A threonine on one of the target's helices lay at the heart of this site, ringed by side chains from two of the binder's loops. The target was a DUF2087 domain-containing protein from Bacillota, possibly a single domain of it, and the binder was a 122-residue nanobody. All structures were computed, and the effect of each substitution was judged from the modelled interface rather than measured.

Target sequence: MSTTELYFEIEKFQDSEGRLTLFPAKRRNKIISLFYLATKFEADVIYTEKQINEIIEANHTFQDKWLLRRELINLGLLCRLTDGSEYWLSKEPPLIENLLL

Starting nanobody: QVQLVETGGGLVQAGGSLRLSCAASGNTSGIHAMGWYRQAPGKQRELVAAIIGGILRLYADSVQGRFTISRDNAKNAVYLQMNSLTPEDTAVYFCNAQGERKSRYEPADEYWGQGTQVTVSS

Predicted structure:
């Protein structure tokens, strides 16, 4: 999958500012949306839960940051300490092409 | 503006390895994605590998498992480790960098290197 294909596929689920307008129902589209959202975080940064929530809030319109955060963790894109004090991007995330087969 | 400089191309025997490097200089603070494209004679330019936002890695099917993209954020550099090379990998390899798209109607800024030749002999 190319970068152009990625942005073209996500386009129907976002507004003109690049915010997700819904969490897609089909698995392929969920995975693409979550990878897109994950690109809004920086590698090698430790975030608080508040910082994670602020970034997610700024990048979607349907007021369900807890769903999106949980989905990022479940897909293996976002990691956290058990007590929720630290979050960070996975250093060994799954390859999107392997998930979309 | 951003300038991209590729190094590490050259001639290698089939089955061999090369490591390409691309360093970004200039106003690099807006770079969101970096990657590699290649173009063989008579063929369209194609994506080889990209890293987006520090997490999303994309590979062409023909190179997955053989090539590895990596990034050094402190140096604003991206690397392509190419293993198990075959003559079909012969091409000019271009470094690419893109800013973050500001809206779906406004394309991201895009920058290209001059390219580096990779030749894989049988």
């Amino acid at each position: 999958m190319s970068t152009t294909e990625l942005y073209f596929e996500i386009e129907k689920f976002q507004d003109s500012e690049g915010r997700l307008t819904l969490f897609p129902a089909k698995r392929r589209n969920k995975i693409i949306s979550l990878f897109y959202l994950a690109t809004k975080f920086e590698a090698d940064v430790i975030y608080t839960e508040k910082q994670i929530n602020e970034i997610i809030e700024a990048n979607h319109t349907f007021q369900d940051k807890w769903l999106l955060r949980r989905e990022l963790i479940n897909l293996g894109l976002l990691c956290r300490l058990t007590d929720g004090s630290e979050y960070w991007l996975s250093k060994e995330p799954p390859l999107i092409e392997n998930l979309l087969l | 503006q951003v300038q991209l400089v590729e190094t590490g191309g050259g001639l290698v025997q089939a089955g061999g390895s090369l490591r390409l490097s691309c360093a970004a200089s200039g106003n690099t603070s807006g770079i969101h994605a970096m990657g590699w494209y290649r173009q063989a004679p008579g063929k369209q330019r194609e994506l080889v590998a990209a890293i987006i936002g520090g997490i999303l890695r994309l590979y062409a099917d023909s190179v997955q498992g053989r090539f590895t993209i990596s990034r050094d954020n402190a140096k604003n550099a991206v690397y392509l480790q190419m293993n198990s090379l075959t003559p079909e990998d012969t091409a000019v390899y271009f470094c690419n960098a893109q800013g973050e798209r500001k809206s779906r109607y406004e394309p991201a800024d895009e920058y290209w290197g001059q390219g580096t030749q990779v030749t894989v002999s049988s």

Numbering runs sequentially along each chain, without an antibody scheme. The threonine, target T39, met binder H32 from CDR1 and I52, I55 and L56 from CDR2, while CDR3 reached target K40 and E11. Each trial was compared with its parent, the best design up to that point.

## Trial 1: methionine at 100

According to the structural model, E100->M in CDR3 decreased binding. The glutamate had formed a salt bridge with target K40, which an uncharged methionine cannot do. The variant had no reliable pose and was dropped.

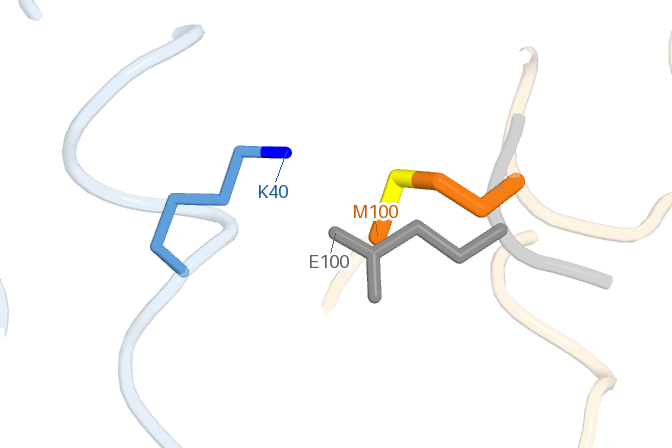
E100->M beside target K40, with the old side chain in gray, the new one in orange and target residues in blue. Here and below, any dashes link polar atoms that lie close in one sampled model; the discussion ignores those that don't recur across predictions.

## Trial 2: isoleucine at 100

Against the parent, E100->I was predicted to make a poorer binder, again without a dependable pose. A flexible and a branched hydrophobic residue had now both fallen short, suggesting that the position needed its charge opposite target K40.

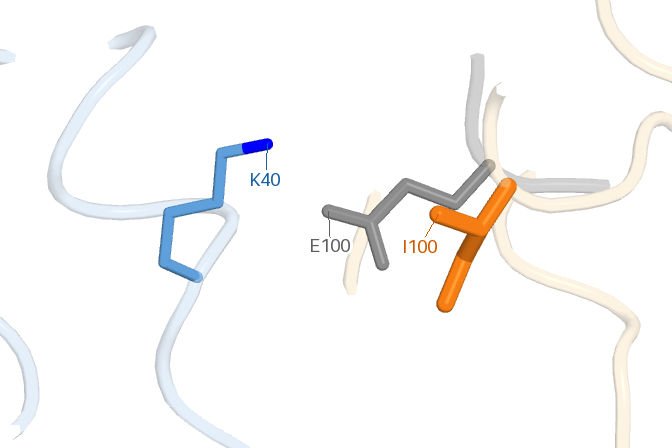
E100->I near target K40, with the variant laid onto the parent's pose.

## Trial 3: aspartate at 98

With Q98->D in CDR3, the modelled binder held the target about as firmly as before. Both side chains only grazed target T3. Binder R101 gained packing on target Y7, and R104 a salt bridge with target E11, but these brought no clear benefit and the parent stayed.

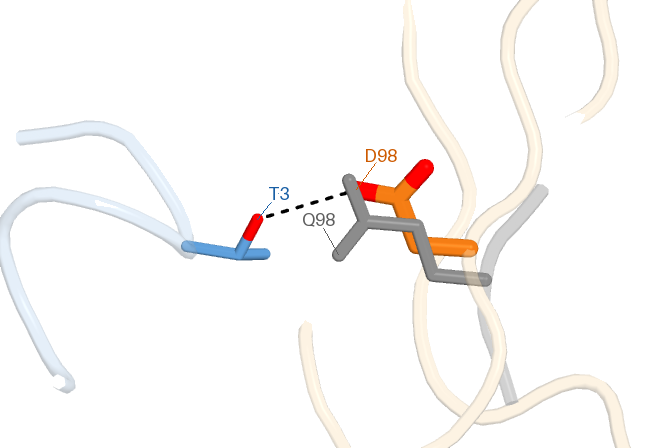
Q98->D beside target T3.

## Trial 4: lysine at 58

The model indicated that L58->K in CDR2 weakened binding. Leucine had rested against target M1, S2 and T3, whereas the variant could not be placed with confidence and was set aside. A charged tip probably suited this snug, uncharged contact poorly.

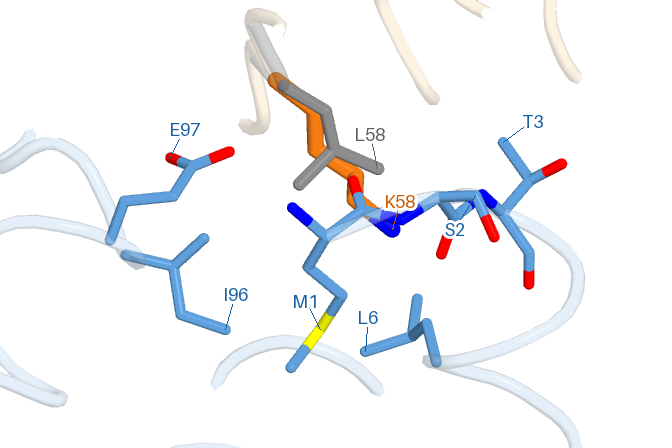
L58->K laid onto the parent's pose, with target M1, S2, T3, L6, I96 and E97.

## Trial 5: alanine at 55

I55->A in CDR2 was predicted to leave a weaker binder than the parent. Isoleucine had nestled among target A38, T39, L77, L89 and P93, a largely hydrophobic pocket. The discarded variant's pose was uncertain, but alanine's single methyl group would probably leave much of that space empty.

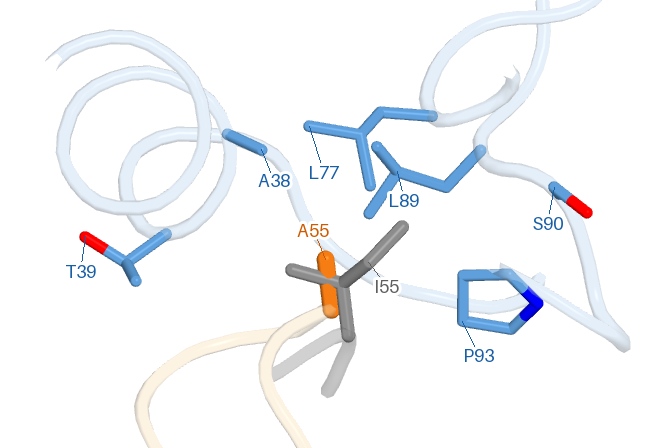
I55->A among target A38, T39, L77, L89, S90 and P93.

## Trial 6: glycine at 103

With S103->G in CDR3, the binder was predicted to hold the target far more firmly, and this design became the parent. Serine had merely brushed target S16, and glycine made no persistent contact. Binder R101 gained packing on target Y7, while L58 lost target S2.

These contacts did not explain the gain, especially as the R101 contact had also appeared in trial 3. Glycine permits backbone angles that other residues resist, so it may have let the loop settle more comfortably.

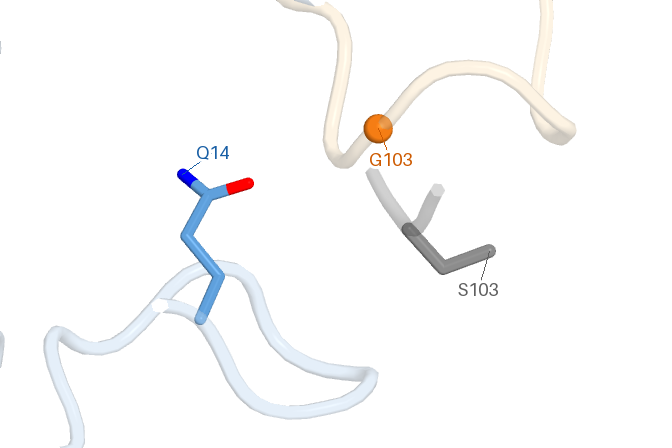
S103->G near target Q14, with the old binder laid onto the new pose.

## Trial 7: phenylalanine at 52

According to the model, I52->F in CDR2 sharply decreased binding. Isoleucine had packed between target T3 and T39, and no trustworthy pose emerged for its replacement. The rigid ring may have been too bulky for that gap, and the parent was kept.

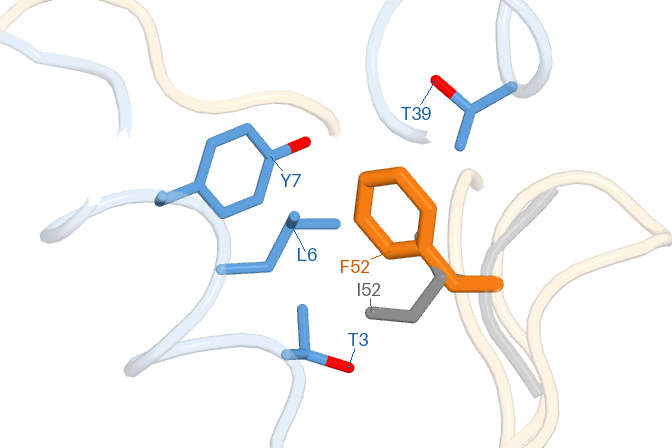
I52->F with target T3, L6, Y7 and T39.

## Trial 8: glutamate at 50

Compared with the parent, A50->E in CDR2 was predicted to give a poorer binder. Alanine had hardly reached target T3, whereas glutamate hydrogen-bonded to it. The surrounding contacts shifted: binder L56 traded target L6 for Y7, R57 replaced Y59 against target L95, and L58 replaced L47 against target S2. The new bond apparently did not repay this rearrangement or the cost of shielding a charge from water, so the parent stayed.

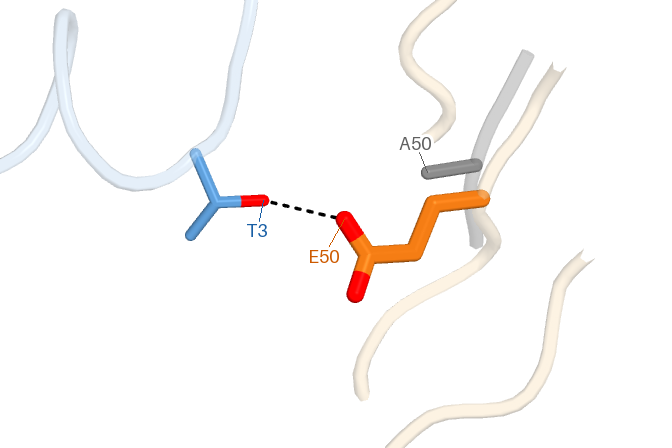
A50->E beside target T3.

## Trial 9: aspartate at 56

With L56->D in CDR2, the predicted hold on the target was much weaker. Leucine had lain against target L6, F35, T39 and I96. Aspartate would have to shed water in this oily patch without a compensating charge, a likely reason that the rejected variant found no convincing pose.

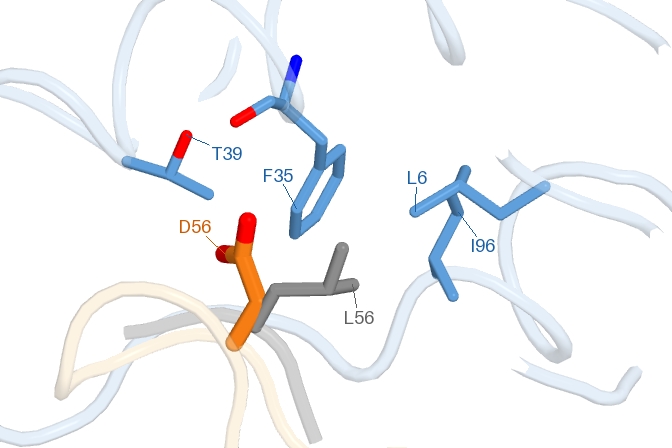
L56->D laid onto the parent's pose, with target L6, F35, T39 and I96.

## Trial 10: positions 52, 59 and 98

In the model, I52->L, Y59->F and Q98->N together increased binding, and all were carried forward. Binder position 52 moved from target T3 and T39 to L6 and Y7, while F59 kept the tyrosine's packing on target L95. Binder N98 hydrogen-bonded to target Y7, where glutamine had only skimmed T3.

Binder H32 also gained a hydrogen bond to target Y7 and packed on Y7 and Y36, although L58 lost target M1 and R104 lost target E11. Closer engagement of Y7 plausibly helped, but no single substitution could be credited.

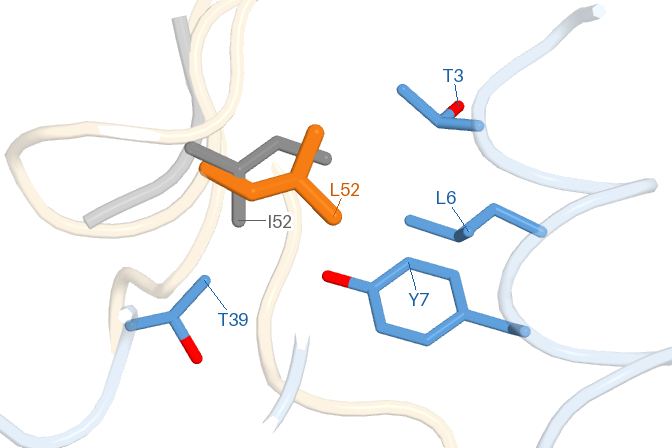
I52->L with target T3, L6, Y7 and T39.

## Trial 11: glutamine at 52

L52->Q was predicted to make a far poorer binder than its parent and was not kept. Leucine's packing on target L6 and Y7 gave way to an uncertain pose. Glutamine is similar in size but polar, so, taken with trial 7, this suggested a need for a medium-sized aliphatic side chain.

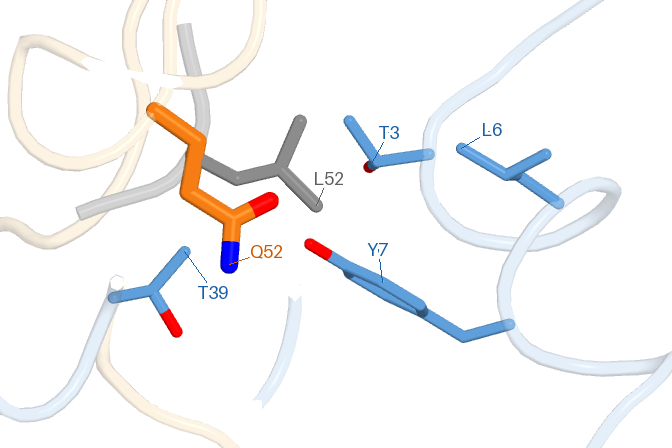
L52->Q with target T3, L6, Y7 and T39.

## Trial 12: positions 56, 58 and 101

With L56->F, L58->F and R101->N, the modelled binder held the target much less firmly, and none was retained. In the parent, L56 had touched target L6, F35 and T39, L58 had touched T3, and R101 had lain on Y7. The variant had no reliable placement. The rings may have crowded the interface, though the loss of arginine could also have mattered.

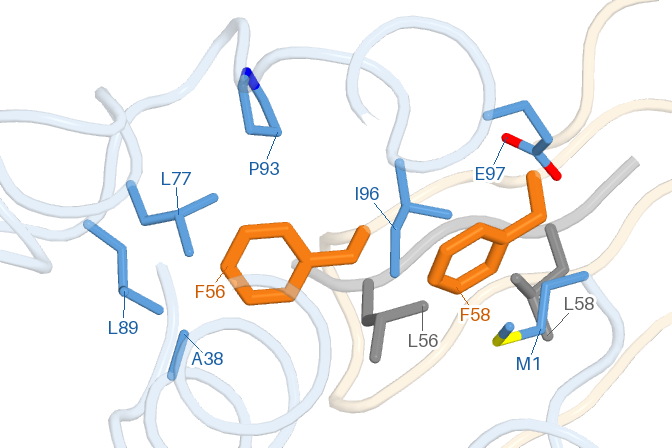
L56->F and L58->F with target M1, A38, L77, L89, P93, I96 and E97.

## Trial 13: phenylalanine at 55

By the model's account, I55->F greatly reduced binding, so the parent stood. The ring still packed on target A38, L77, L89 and P93 but no longer on T39, and neighbouring binder L56 lost target L6. These modest changes did not fully explain so large a drop, though the ring may have strained the fit of CDR2.

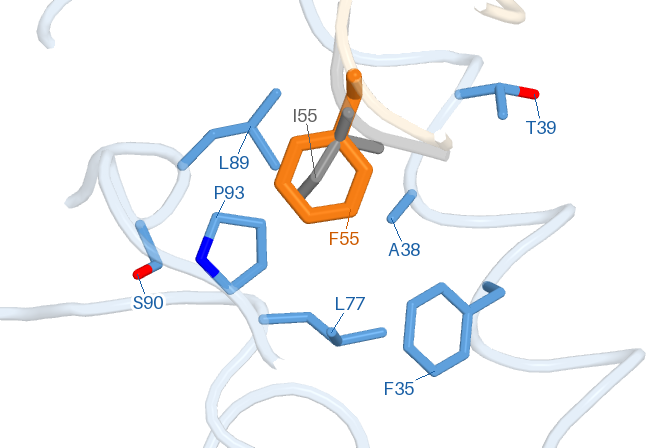
I55->F among target F35, A38, T39, L77, L89, S90 and P93.

## Trial 14: positions 52, 55 and 101

Against the parent, L52->W, I55->T and R101->I were predicted to give a far weaker binder and were dropped. With no credible pose, the packing of L52 on target L6 and Y7, I55 in its pocket and R101 on target Y7 was all in doubt. An oversized tryptophan or a smaller, polar threonine would fit the earlier results, but their effects could not be separated.

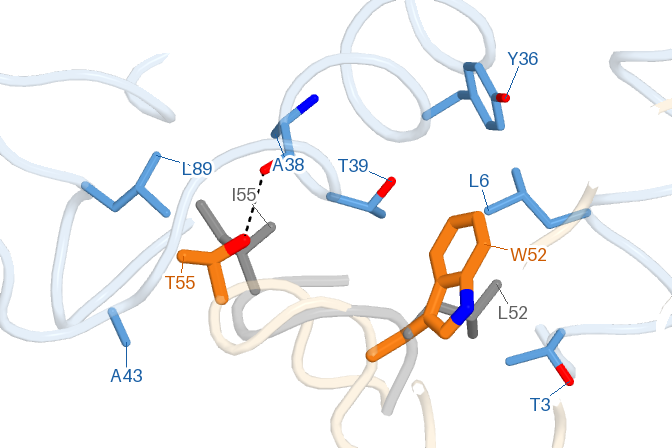
I55->T and L52->W with target T3, L6, Y36, A38, T39, A43 and L89.

## Trial 15: leucine at 55

With I55->L, the binder was expected to hold the target far less firmly. Isoleucine had fitted among target A38, T39, L77, L89 and P93, yet its isomer yielded no secure pose and was discarded. Leucine branches one carbon farther from the backbone, so this pocket appeared to select for shape as well as size and hydrophobicity.

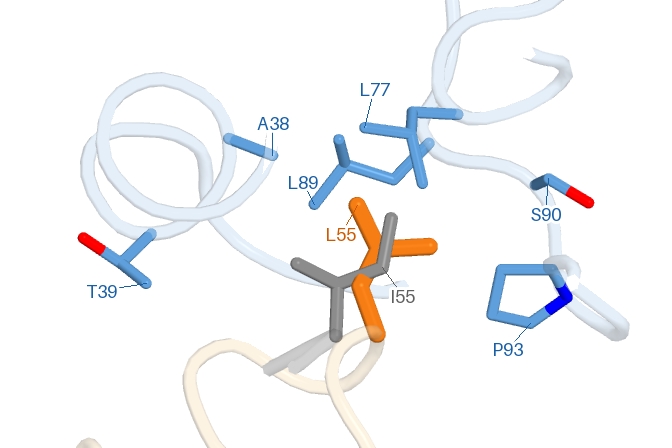
I55->L among target A38, T39, L77, L89, S90 and P93.

## Trial 16: glutamate at 102

According to the structural model, K102->E in CDR3 increased binding, and this design became the parent. Lysine had only grazed target S16, and glutamate likewise only skimmed target E17 and G18. Nearby, however, the backbone of binder G103 gained hydrogen bonds to target Y36 and K40, and binder N98 packed on target Y7. The benefit therefore seemed indirect, perhaps arising from a better-seated loop.

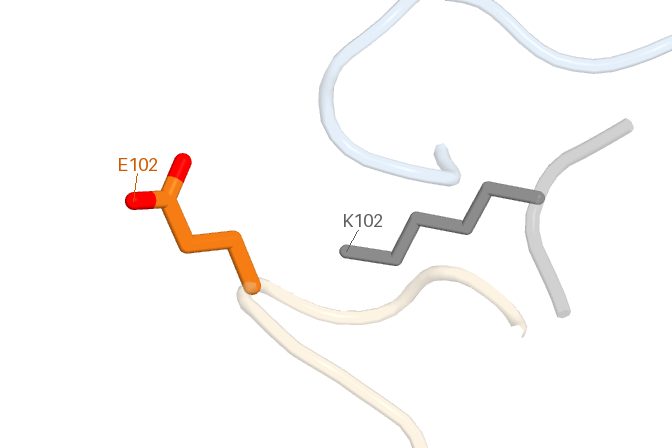
K102->E with the old binder laid onto the new pose and no target residue close enough to be drawn.

## Trial 17: positions 54, 56 and 104

Relative to the parent, G54->L, L56->R and R104->Q were predicted to leave a much poorer binder and were not adopted. G54 had lain just within reach of target A43, and L56 had packed on target L6, F35 and T39. R104 had rested on target S16 and hydrogen-bonded to the backbone of D15. The variant's pose was unresolved. A charge at 56 was a plausible cause, as in trial 9, but the other substitutions may have contributed.

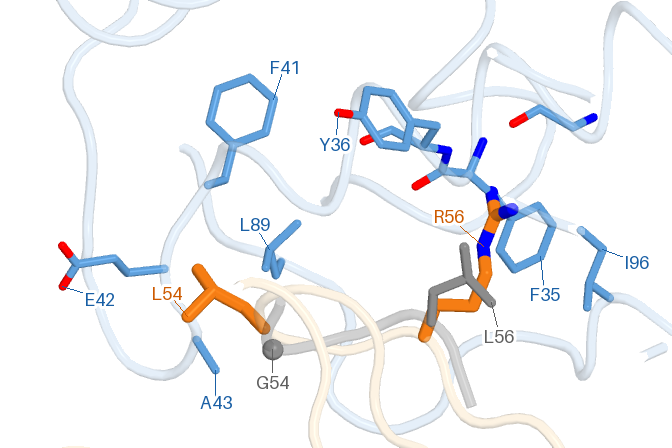
L56->R and G54->L laid onto the parent's pose, with target I32, F35, Y36, F41, E42, A43, L89 and I96.

## What the target wanted

The best design came from trial 16 and carried I52->L, Y59->F, Q98->N, K102->E and S103->G. Its interface was confidently modelled, and it was predicted to bind far better than the starting nanobody.

Final nanobody: QVQLVETGGGLVQAGGSLRLSCAASGNTSGIHAMGWYRQAPGKQRELVAAILGGILRLFADSVQGRFTISRDNAKNAVYLQMNSLTPEDTAVYFCNANGEREGRYEPADEYWGQGTQVTVSS

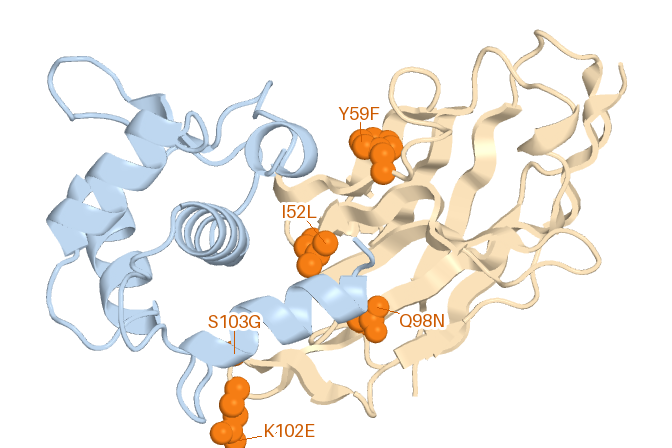
The final complex, with the target in pale blue, the binder in pale orange and side chains that differ from the start as orange spheres.

The predictions favored a closely fitted, aliphatic CDR2. That meant isoleucine at 55 against target A38, L77, L89 and P93, leucine at 56 against target L6, F35 and T39, and leucine at 58 against target T3. Position 52 suited isoleucine or leucine, the latter resting on target L6 and Y7. Beside them, binder F59 and Q64 covered target L95.

In CDR3, the predictions favored glutamate at 100 opposite target K40, glutamate at 102, and glycine at 103, whose backbone bonded to target Y36 and K40. Target Y7 was a further hub, met by binder H32, N98 and Y105.

The changes to avoid, on these predictions, were charges at binder positions 50, 56 and 58, an aromatic or polar residue at 52, and loss of the acid at 100. At 55, smaller, larger and even isomeric replacements all fared worse, leaving isoleucine as the favored choice.